Student: The target is a DUF7674 domain-containing protein from Nocardioides, possibly just one domain of it: MSAEEFTRFAARLAAITSAVGDALEADGEERAPDMEVPVLWMSALGHAVAAVLPTLSEHTQRAVLDLVEDGMASGGELLRTAVATGLLEALAHDMDRSRVPRDLVEPLLGAQSRAYLRAWDEFTLGEPSP

The starting binder is a nanobody: QVQLVESGGGLVQAGGSLRLSCAASGYTSSIDVIGWFRQAPGKEREGVAAMLNFLGVNLYADSVKGRFTISRDKGKNTVYLQMDSLKPEDTATYYCAAGSNLSGRLNWDQWGQGTQVTVSS

Predicted starting complex, target first:
């Protein structure tokens, strides 16, 4: 069940663009999901997305982030967790390090993705909401 | 109104484990987030782990990933923090907190009294 969701997610990404998988392989990671460490694989995927997103057309950029949003909104628990704590957190770290423009990424995020990153920022800053 | 009561703190040697409990009582139907913060003497309070009920995922501070696990007791309004491989730097007062999600903005408006965890070297 979970492995099929990850495989389908990877296949849908490859159908959108080969650029993310190419970047992943260039960094020595597998295109296929690593189900022994799915969050780590998804984190590597997030960094690959950050690296190539500026080179993609606007249509392809949106398609990639729409797939990420579908993983958050419609995925099973393991896929949702890996997308959130792996892919999205990796993307957030790369925005913080200026490895990908924040003003490129933020308009492309879907509602669930945006809500997670906002919660992550507020939680990791250690300040309670007023 | 929600009331949160922590328990399970104590003194433990480095490498040991503790399980914290947070019993939630009162009107609990609108809790979107529930989780754990900690504060060591002279330091600012920091988030440790949280259940984001409105998203169906848990989140963890980087410093505790792989060592701490947040969970819920089915049939009870009790949230747990399982703390394994404890280090002296985990020494702090641990607070349970609950709140709501307002369009992606978390509002942590209910807090417990805190329970002390001390990890000896």
């Amino acid at each position: 069940m979970s492995a099929e969701e990850f495989t389908r997610f990877a296949a849908r990404l490859a159908a959108i663009t080969s650029a993310v998988g190419d970047a992943l392989e260039a960094d020595g990671e597998e295109r296929a999901p690593d189900m022994e460490v799915p969050v780590l694989w998804m984190s590597a995927l997030g960094h690959a997305v950050a690296a190539v997103l500026p080179t993609l057309s606007e249509h392809t950029q949106r398609a990639v982030l729409d797939l990420v949003e579908d993983g958050m909104a419609s995925g099973g628990e393991l896929l949702r967790t890996a997308v959130a704590t792996g892919l999205l957190e990796a993307l957030a770290h790369d925005m913080d390090r200026s490895r990908v423009p924040r003003d490129l990424v933020e308009p492309l995020l879907g509602a669930q993705s945006r809500a997670y990153l906002r919660a992550w920022d507020e939680f990791t800053l250690g300040e309670p909401s007023p | 109104q929600v009331q949160l009561v922590e328990s399970g703190g104590g003194l433990v040697q480095a490498g040991g484990s503790l399980r914290l409990s947070c019993a939630a009582s009162g009107y609990t139907s609108s809790i979107d987030v529930i989780g754990w913060f900690r504060q060591a003497p002279g330091k600012e309070r920091e988030g440790v782990a949280a259940m984001l009920n409105f998203l169906g995922v848990n989140l963890y501070a980087d410093s505790v990933k792989g060592r701490f696990t947040i969970s819920r007791d089915k049939g009870k309004n009790t949230v747990y923090l399982q703390m394994d491989s404890l280090k002296p730097e985990d020494t702090a007062t641990y607070y349970c907190a609950a709140g709501s999600n307002l369009s992606g903005r978390l509002n942590w408006d209910q807090w417990g009294q805190g329970t002390q965890v001390t990890v000896s070297s």

Where do they meet?

Tutor: On a helical face of the target. Every contact and outcome here reflects how a structure prediction sees the interface, and none is a laboratory measurement. Numbering runs sequentially along each chain, with no antibody scheme.

In the binder's CDR2 loop, Leu52, Leu55, Val57 and Leu59 gather around target Tyr116. Binder Phe37, Ala50, Leu59 and Trp108 meet target Phe123. Leu106 in CDR3 rests on target Ala119, and framework Lys65 forms a salt bridge with target Glu89.

Student: Step 1 makes F54P, V57T and L59F in CDR2. What happens?

Tutor: They are predicted to impair binding severely. Val57 lay against target Arg80 and Tyr116, Leu59 against target Tyr116, Trp120 and Phe123, and Phe54 only grazed the surface. The variant has no reliable pose. Proline may distort the loop, or phenylalanine may crowd the aromatic patch, but the effects cannot be separated.

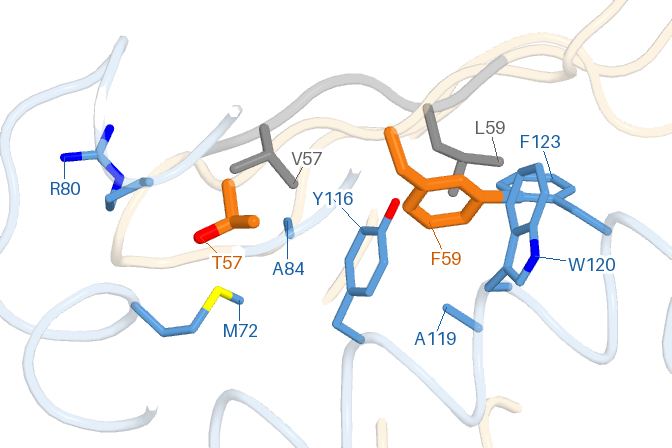
L59F and V57T near target Arg80, Tyr116, Trp120 and Phe123, with old side chains gray, new ones orange and target residues blue. Dashes in these pictures mark polar contacts in a single prediction; some don't hold up in repeat predictions, and the text doesn't count them.

Student: What about step 2, with F54W, G56L and L59I?

Tutor: Predicted binding is about unchanged, so the starting design remains the current lead. Trp54 reaches target Ala119, Leu56 keeps the backbone hydrogen bond to target Arg80, and Ile59 meets the same aromatic rings as leucine, as befits a similar side chain.

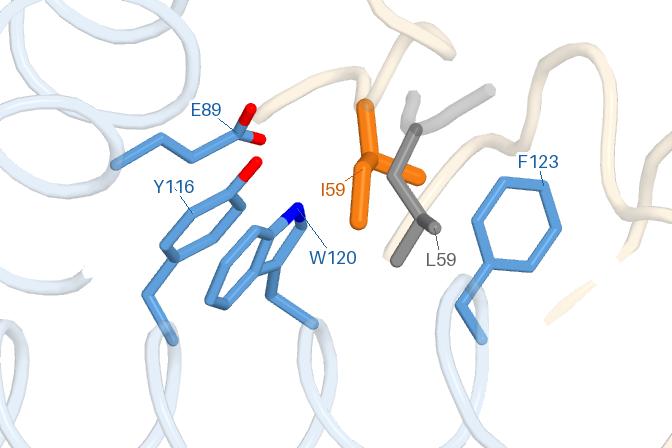
L59I beside target Tyr116, Trp120 and Phe123.

Student: Step 3 combines F54L, L55Y and V57I.

Tutor: That is predicted to impair binding greatly. Leu55 sat against target Gln112, Ala115 and Tyr116, and the new interface is too uncertain to read. Tyrosine's hydroxyl may fit poorly there, though either accompanying mutation could contribute.

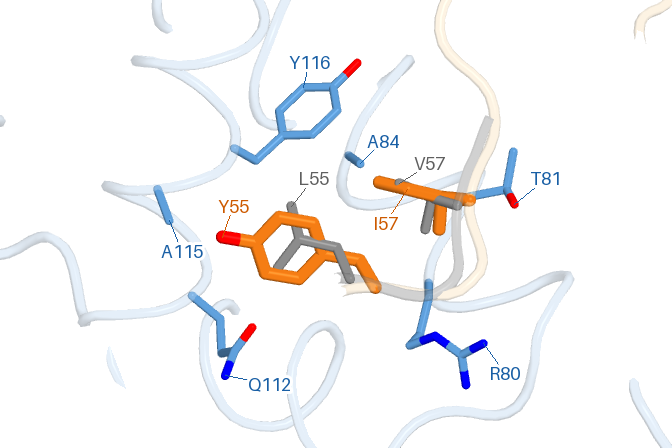
L55Y and V57I near target Arg80, Gln112, Ala115 and Tyr116.

Student: And L106F alone, in CDR3, for step 4?

Tutor: It is predicted to impair binding. Leu106 touched target Ala119 while its backbone hydrogen-bonded to target Glu122 and Ser129. The variant cannot be placed with confidence. Both side chains are hydrophobic, so the ring's shape may be the difficulty.

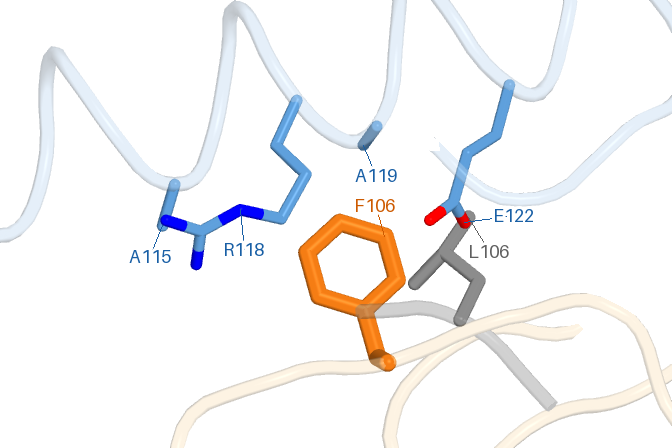
L106F near target Arg118, Ala119 and Glu122.

Student: How do L52F and V57E fare in step 5?

Tutor: The pair is predicted to impair binding sharply. Both original residues lay on target Tyr116, and no dependable pose remains. Glutamate might pair with target Arg80 in principle, but burying its charge, or adding bulk at 52, could cost more.

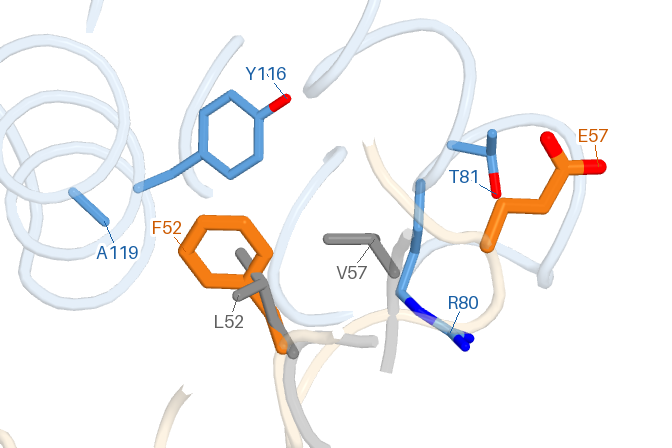
V57E and L52F near target Arg80, Thr81 and Tyr116.

Student: Step 6 brings A50M and L52R, both in CDR2.

Tutor: These are predicted to impair binding heavily. Ala50 touched target Phe123, and Leu52 target Tyr116. Without a trustworthy new pose, crowding at 50 and a buried charge at 52 are only possible explanations.

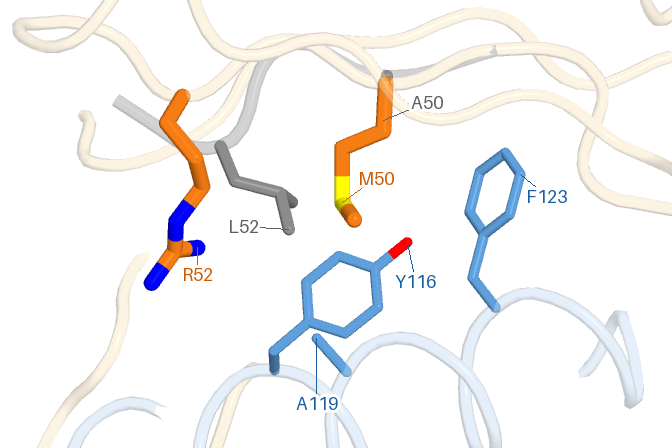
L52R and A50M laid onto the earlier design's pose, near target Tyr116, Ala119 and Phe123.

Student: What follows from A50V and L106D in step 7?

Tutor: They are predicted to impair binding by a wide margin, leaving the binder's placement unclear. Valine adds a branch where alanine met target Phe123. Aspartate puts a negative charge where leucine lay near target Glu122, which might repel it.

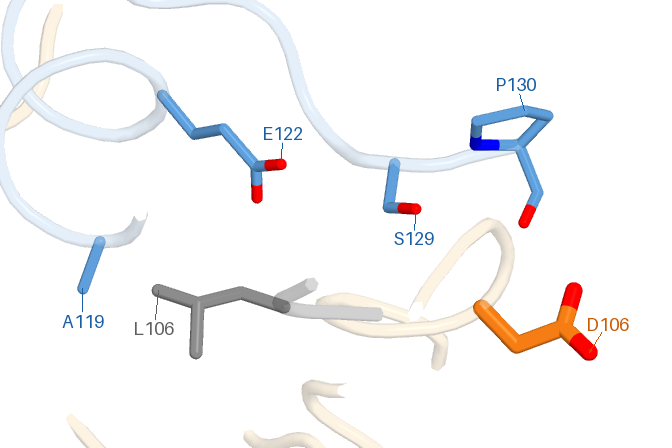
L106D laid onto the earlier design's pose, near target Ala119, Glu122 and Ser129.

Student: Step 8 pairs V57M with G104N in CDR3.

Tutor: Binding is predicted to stay much the same, and neither is kept. Met57 retains valine's partners and adds target Met72 and Ala84. Asn104, like glycine, only brushes the target, while binder Leu106 settles against target Glu122. These extra contacts bring no evident benefit.

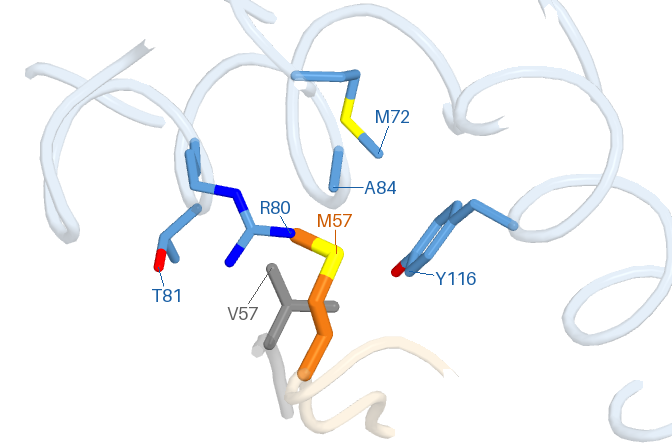
V57M among target Met72, Arg80, Ala84 and Tyr116.

Student: And step 10's neighbour in the sequence of edits, step 9, with A50F and L55F?

Tutor: Together they are predicted to impair binding strongly. Rings replace the methyl group facing target Phe123 and the leucine beside target Ala115 and Tyr116, and no credible pose emerges. The larger size jump is at 50, making crowding there plausible but unproven.

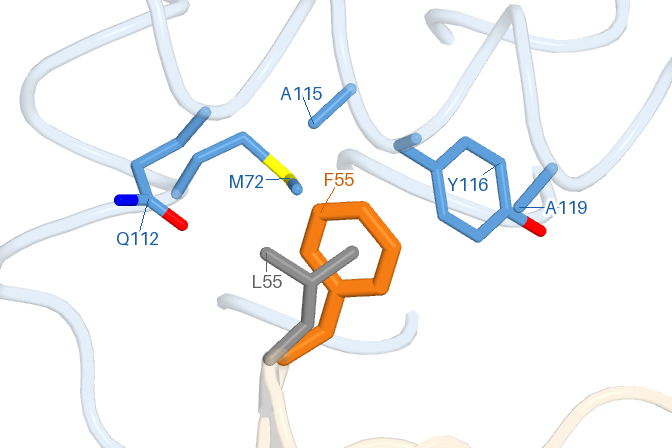
L55F near target Met72, Gln112, Ala115 and Tyr116.

Student: Step 10 makes V57I, G104P and N107D.

Tutor: Predicted binding hardly moves, so the current lead stands. Ile57 adds target Met72 and Ala84, as methionine did. Pro104's backbone hydrogen-bonds to target Arg118, while CDR3 position 107 loses its faint touch on the target's tail. Since isoleucine is tolerated here, it seems an unlikely sole cause of step 3's result.

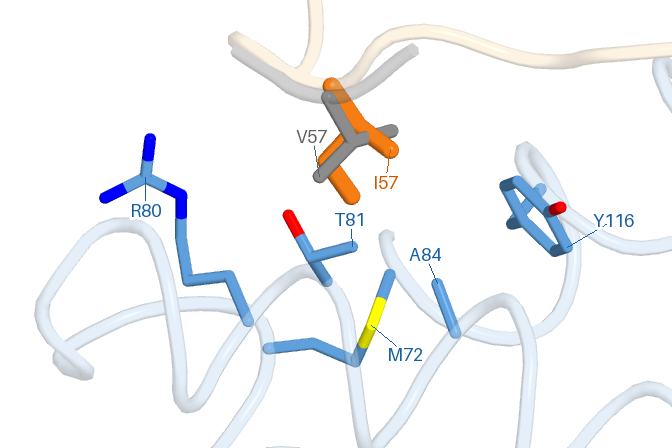
V57I among target Met72, Arg80, Ala84 and Tyr116.

Student: What do L52E, V57I and L106Y do in step 11?

Tutor: They are predicted to impair binding severely, with no pose firm enough to interpret. The leucine on target Tyr116 becomes charged, and the one on target Ala119 becomes aromatic. Either could disrupt a close hydrophobic fit, consistent with earlier mutations at 52 and 106.

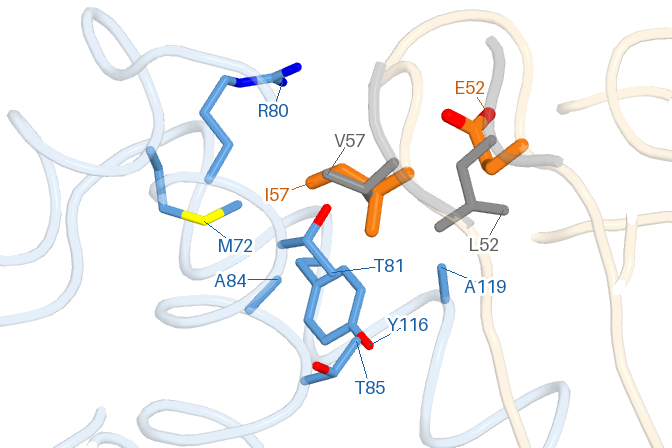
V57I and L52E near target Arg80, Ala84, Tyr116 and Ala119.

Student: Step 12 tries L55W and L59M.

Tutor: This pair is predicted to improve binding, and the variant becomes the current lead. Trp55 keeps target Ala115 and Tyr116, reaches target Met72, and hydrogen-bonds to target Gln112 and, through its backbone, Arg80. Met59 holds the aromatic patch and adds target Ala119. Indole offers a broad surface with a hydrogen bond donor, and flexible methionine may mould to the rings, but neither earns the credit alone.

Elsewhere, binder Gly47 gains a backbone hydrogen bond with target Phe123, which binder Trp108 leaves. Binder Phe54 and Val57 now meet target Gln112 and Thr81, respectively.

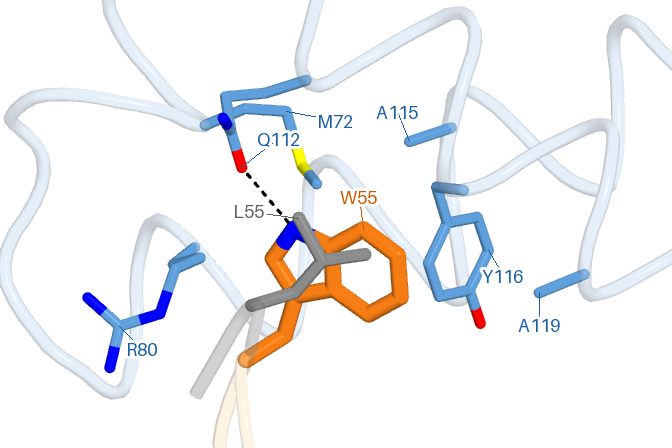
L55W among target Met72, Arg80, Gln112 and Tyr116.

Student: What about A50W and L106N in step 13?

Tutor: They are predicted to impair binding greatly, and the new contacts are unresolved. Tryptophan may not fit where alanine met target Phe123, and polar asparagine may be a poor substitute for leucine against target Ala119.

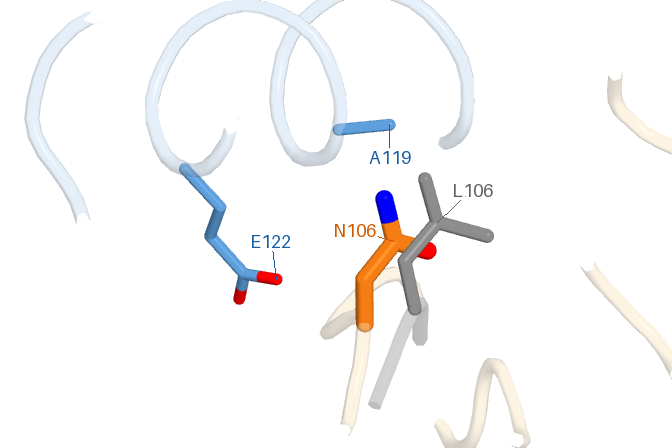
L106N beside target Ala119 and Glu122.

Student: Step 14 is W55Q alone.

Tutor: That is predicted to impair binding. Gln55 still touches target Ala115 and Tyr116 and hydrogen-bonds to target Gln112 and Tyr116, but loses target Met72 and Arg80. The pose shifts: binder Gly56 and Asn58 gain backbone hydrogen bonds, while the contacts that Gly47, Phe54 and Val57 gained in step 12 disappear. Polar bonds apparently cannot replace the indole's surface.

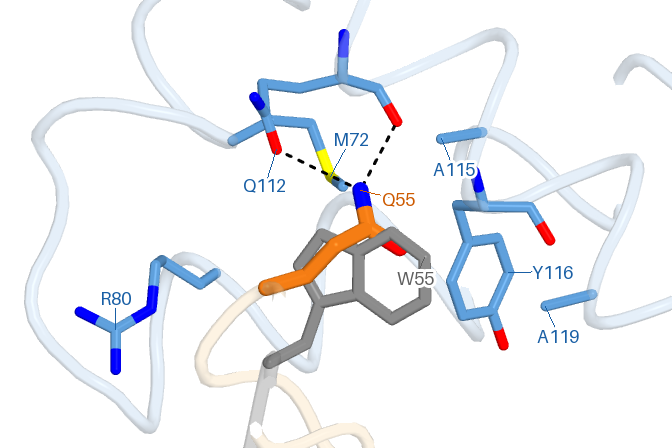
W55Q near target Met72, Gln112, Ala115 and Tyr116.

Student: And W55L, M59L and N101L in step 15?

Tutor: These are predicted to impair binding drastically, with no convincing pose. Restoring both leucines presumably gives up the reach to target Met72 and Ala119. Yet the starting design docks with those leucines, so N101L in CDR3 probably matters too. Asn101 had no stable target contact, so the contacts do not explain how.

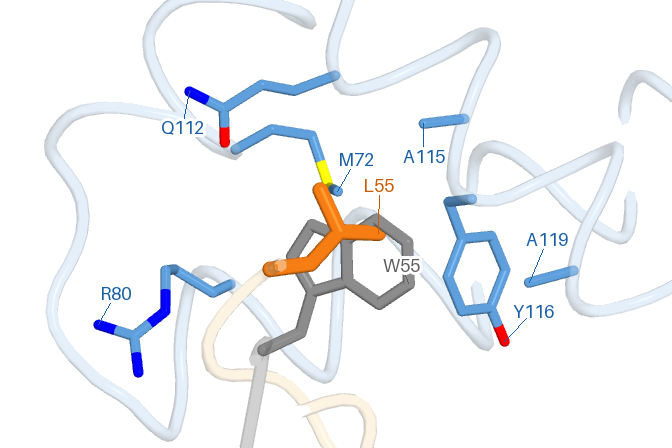
W55L near target Met72, Gln112, Ala115 and Tyr116.

Student: Step 16 makes S103E in CDR3.

Tutor: It is predicted to improve binding and joins the current lead. Ser103 had no lasting contact, and Glu103 only skims target Ala115 and Arg118. Binder Gly104 gains a backbone hydrogen bond with target Ala119, while Gly47 loses its bond to target Phe123. Attraction to the arginine may help position the loop, though no salt bridge appears.

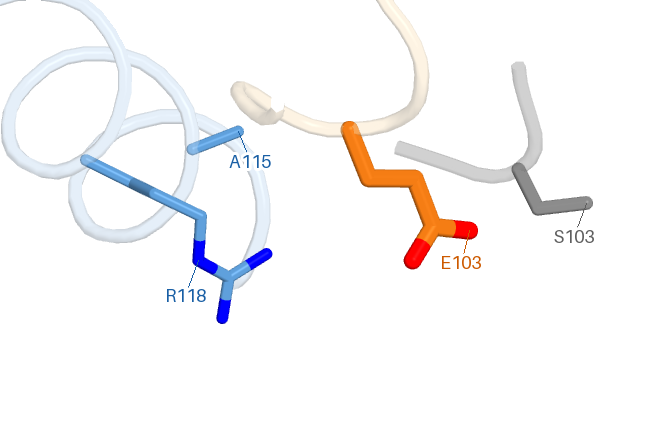
S103E near target Ala115 and Arg118, with the old binder laid onto the new pose.

Student: How about V57L, R105K and W108L in step 17?

Tutor: The trio is predicted to improve binding, and all are kept. Leu57 retains target Thr81 and adds target Tyr116. In CDR3, Lys105 still lies against target Arg118, but without arginine's close approach of positive charges. Trp108, which by now touched target Phe123 and Pro128, gives way to a leucine with no stable contact.

Binder Gly47 regains its bond and Leu106 meets target Glu122, although binder Asp62 comes near the similarly charged target Glu89. Better packing or reduced repulsion could explain the gain, but no mutation is isolated.

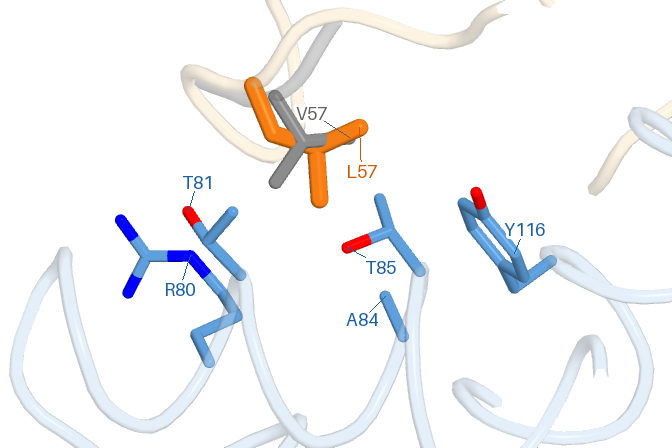
V57L near target Arg80, Thr81 and Tyr116.

Student: Which design is best overall?

Tutor: The one from step 17, carrying L55W, V57L, L59M, S103E, R105K and W108L. It is predicted to bind far better than the start, with a confidently modelled interface: QVQLVESGGGLVQAGGSLRLSCAASGYTSSIDVIGWFRQAPGKEREGVAAMLNFWGLNMYADSVKGRFTISRDKGKNTVYLQMDSLKPEDTATYYCAAGSNLEGKLNLDQWGQGTQVTVSS

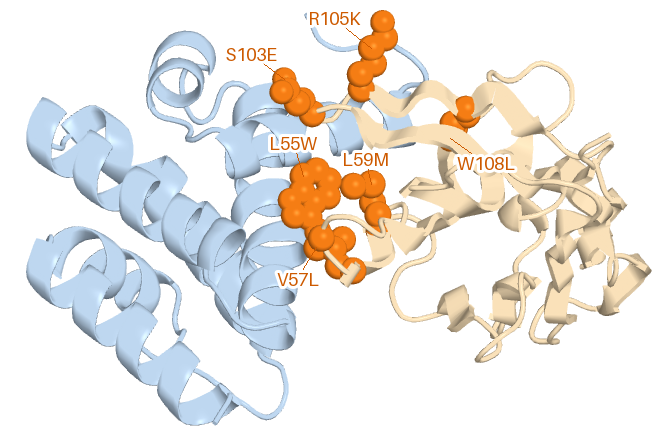
The whole final complex, with the target pale blue, the binder pale orange and side chains that differ from the start as orange spheres.

Student: So what does this target want from a binder?

Tutor: The predictions favor hydrophobic cover for target Tyr116, Ala119, Trp120 and Phe123. CDR2 supplies it with tryptophan at 55, methionine at 59 and an aliphatic residue at 57, where several are tolerated. In CDR3, they favor leucine at 106, glutamate at 103 near target Arg118, and perhaps lysine at 105. Backbone hydrogen bonds from binder Gly47 and Gly104, and the salt bridge from Lys65 to target Glu89, round out the interface.

They also favor keeping binder Ala50 small and Leu52 as it is, although those positions change only alongside others. They argue against aromatic or polar replacements at 106, with only phenylalanine tested alone, against charges in the patch around target Tyr116, and against trading the binder's Trp55 for a smaller polar side chain.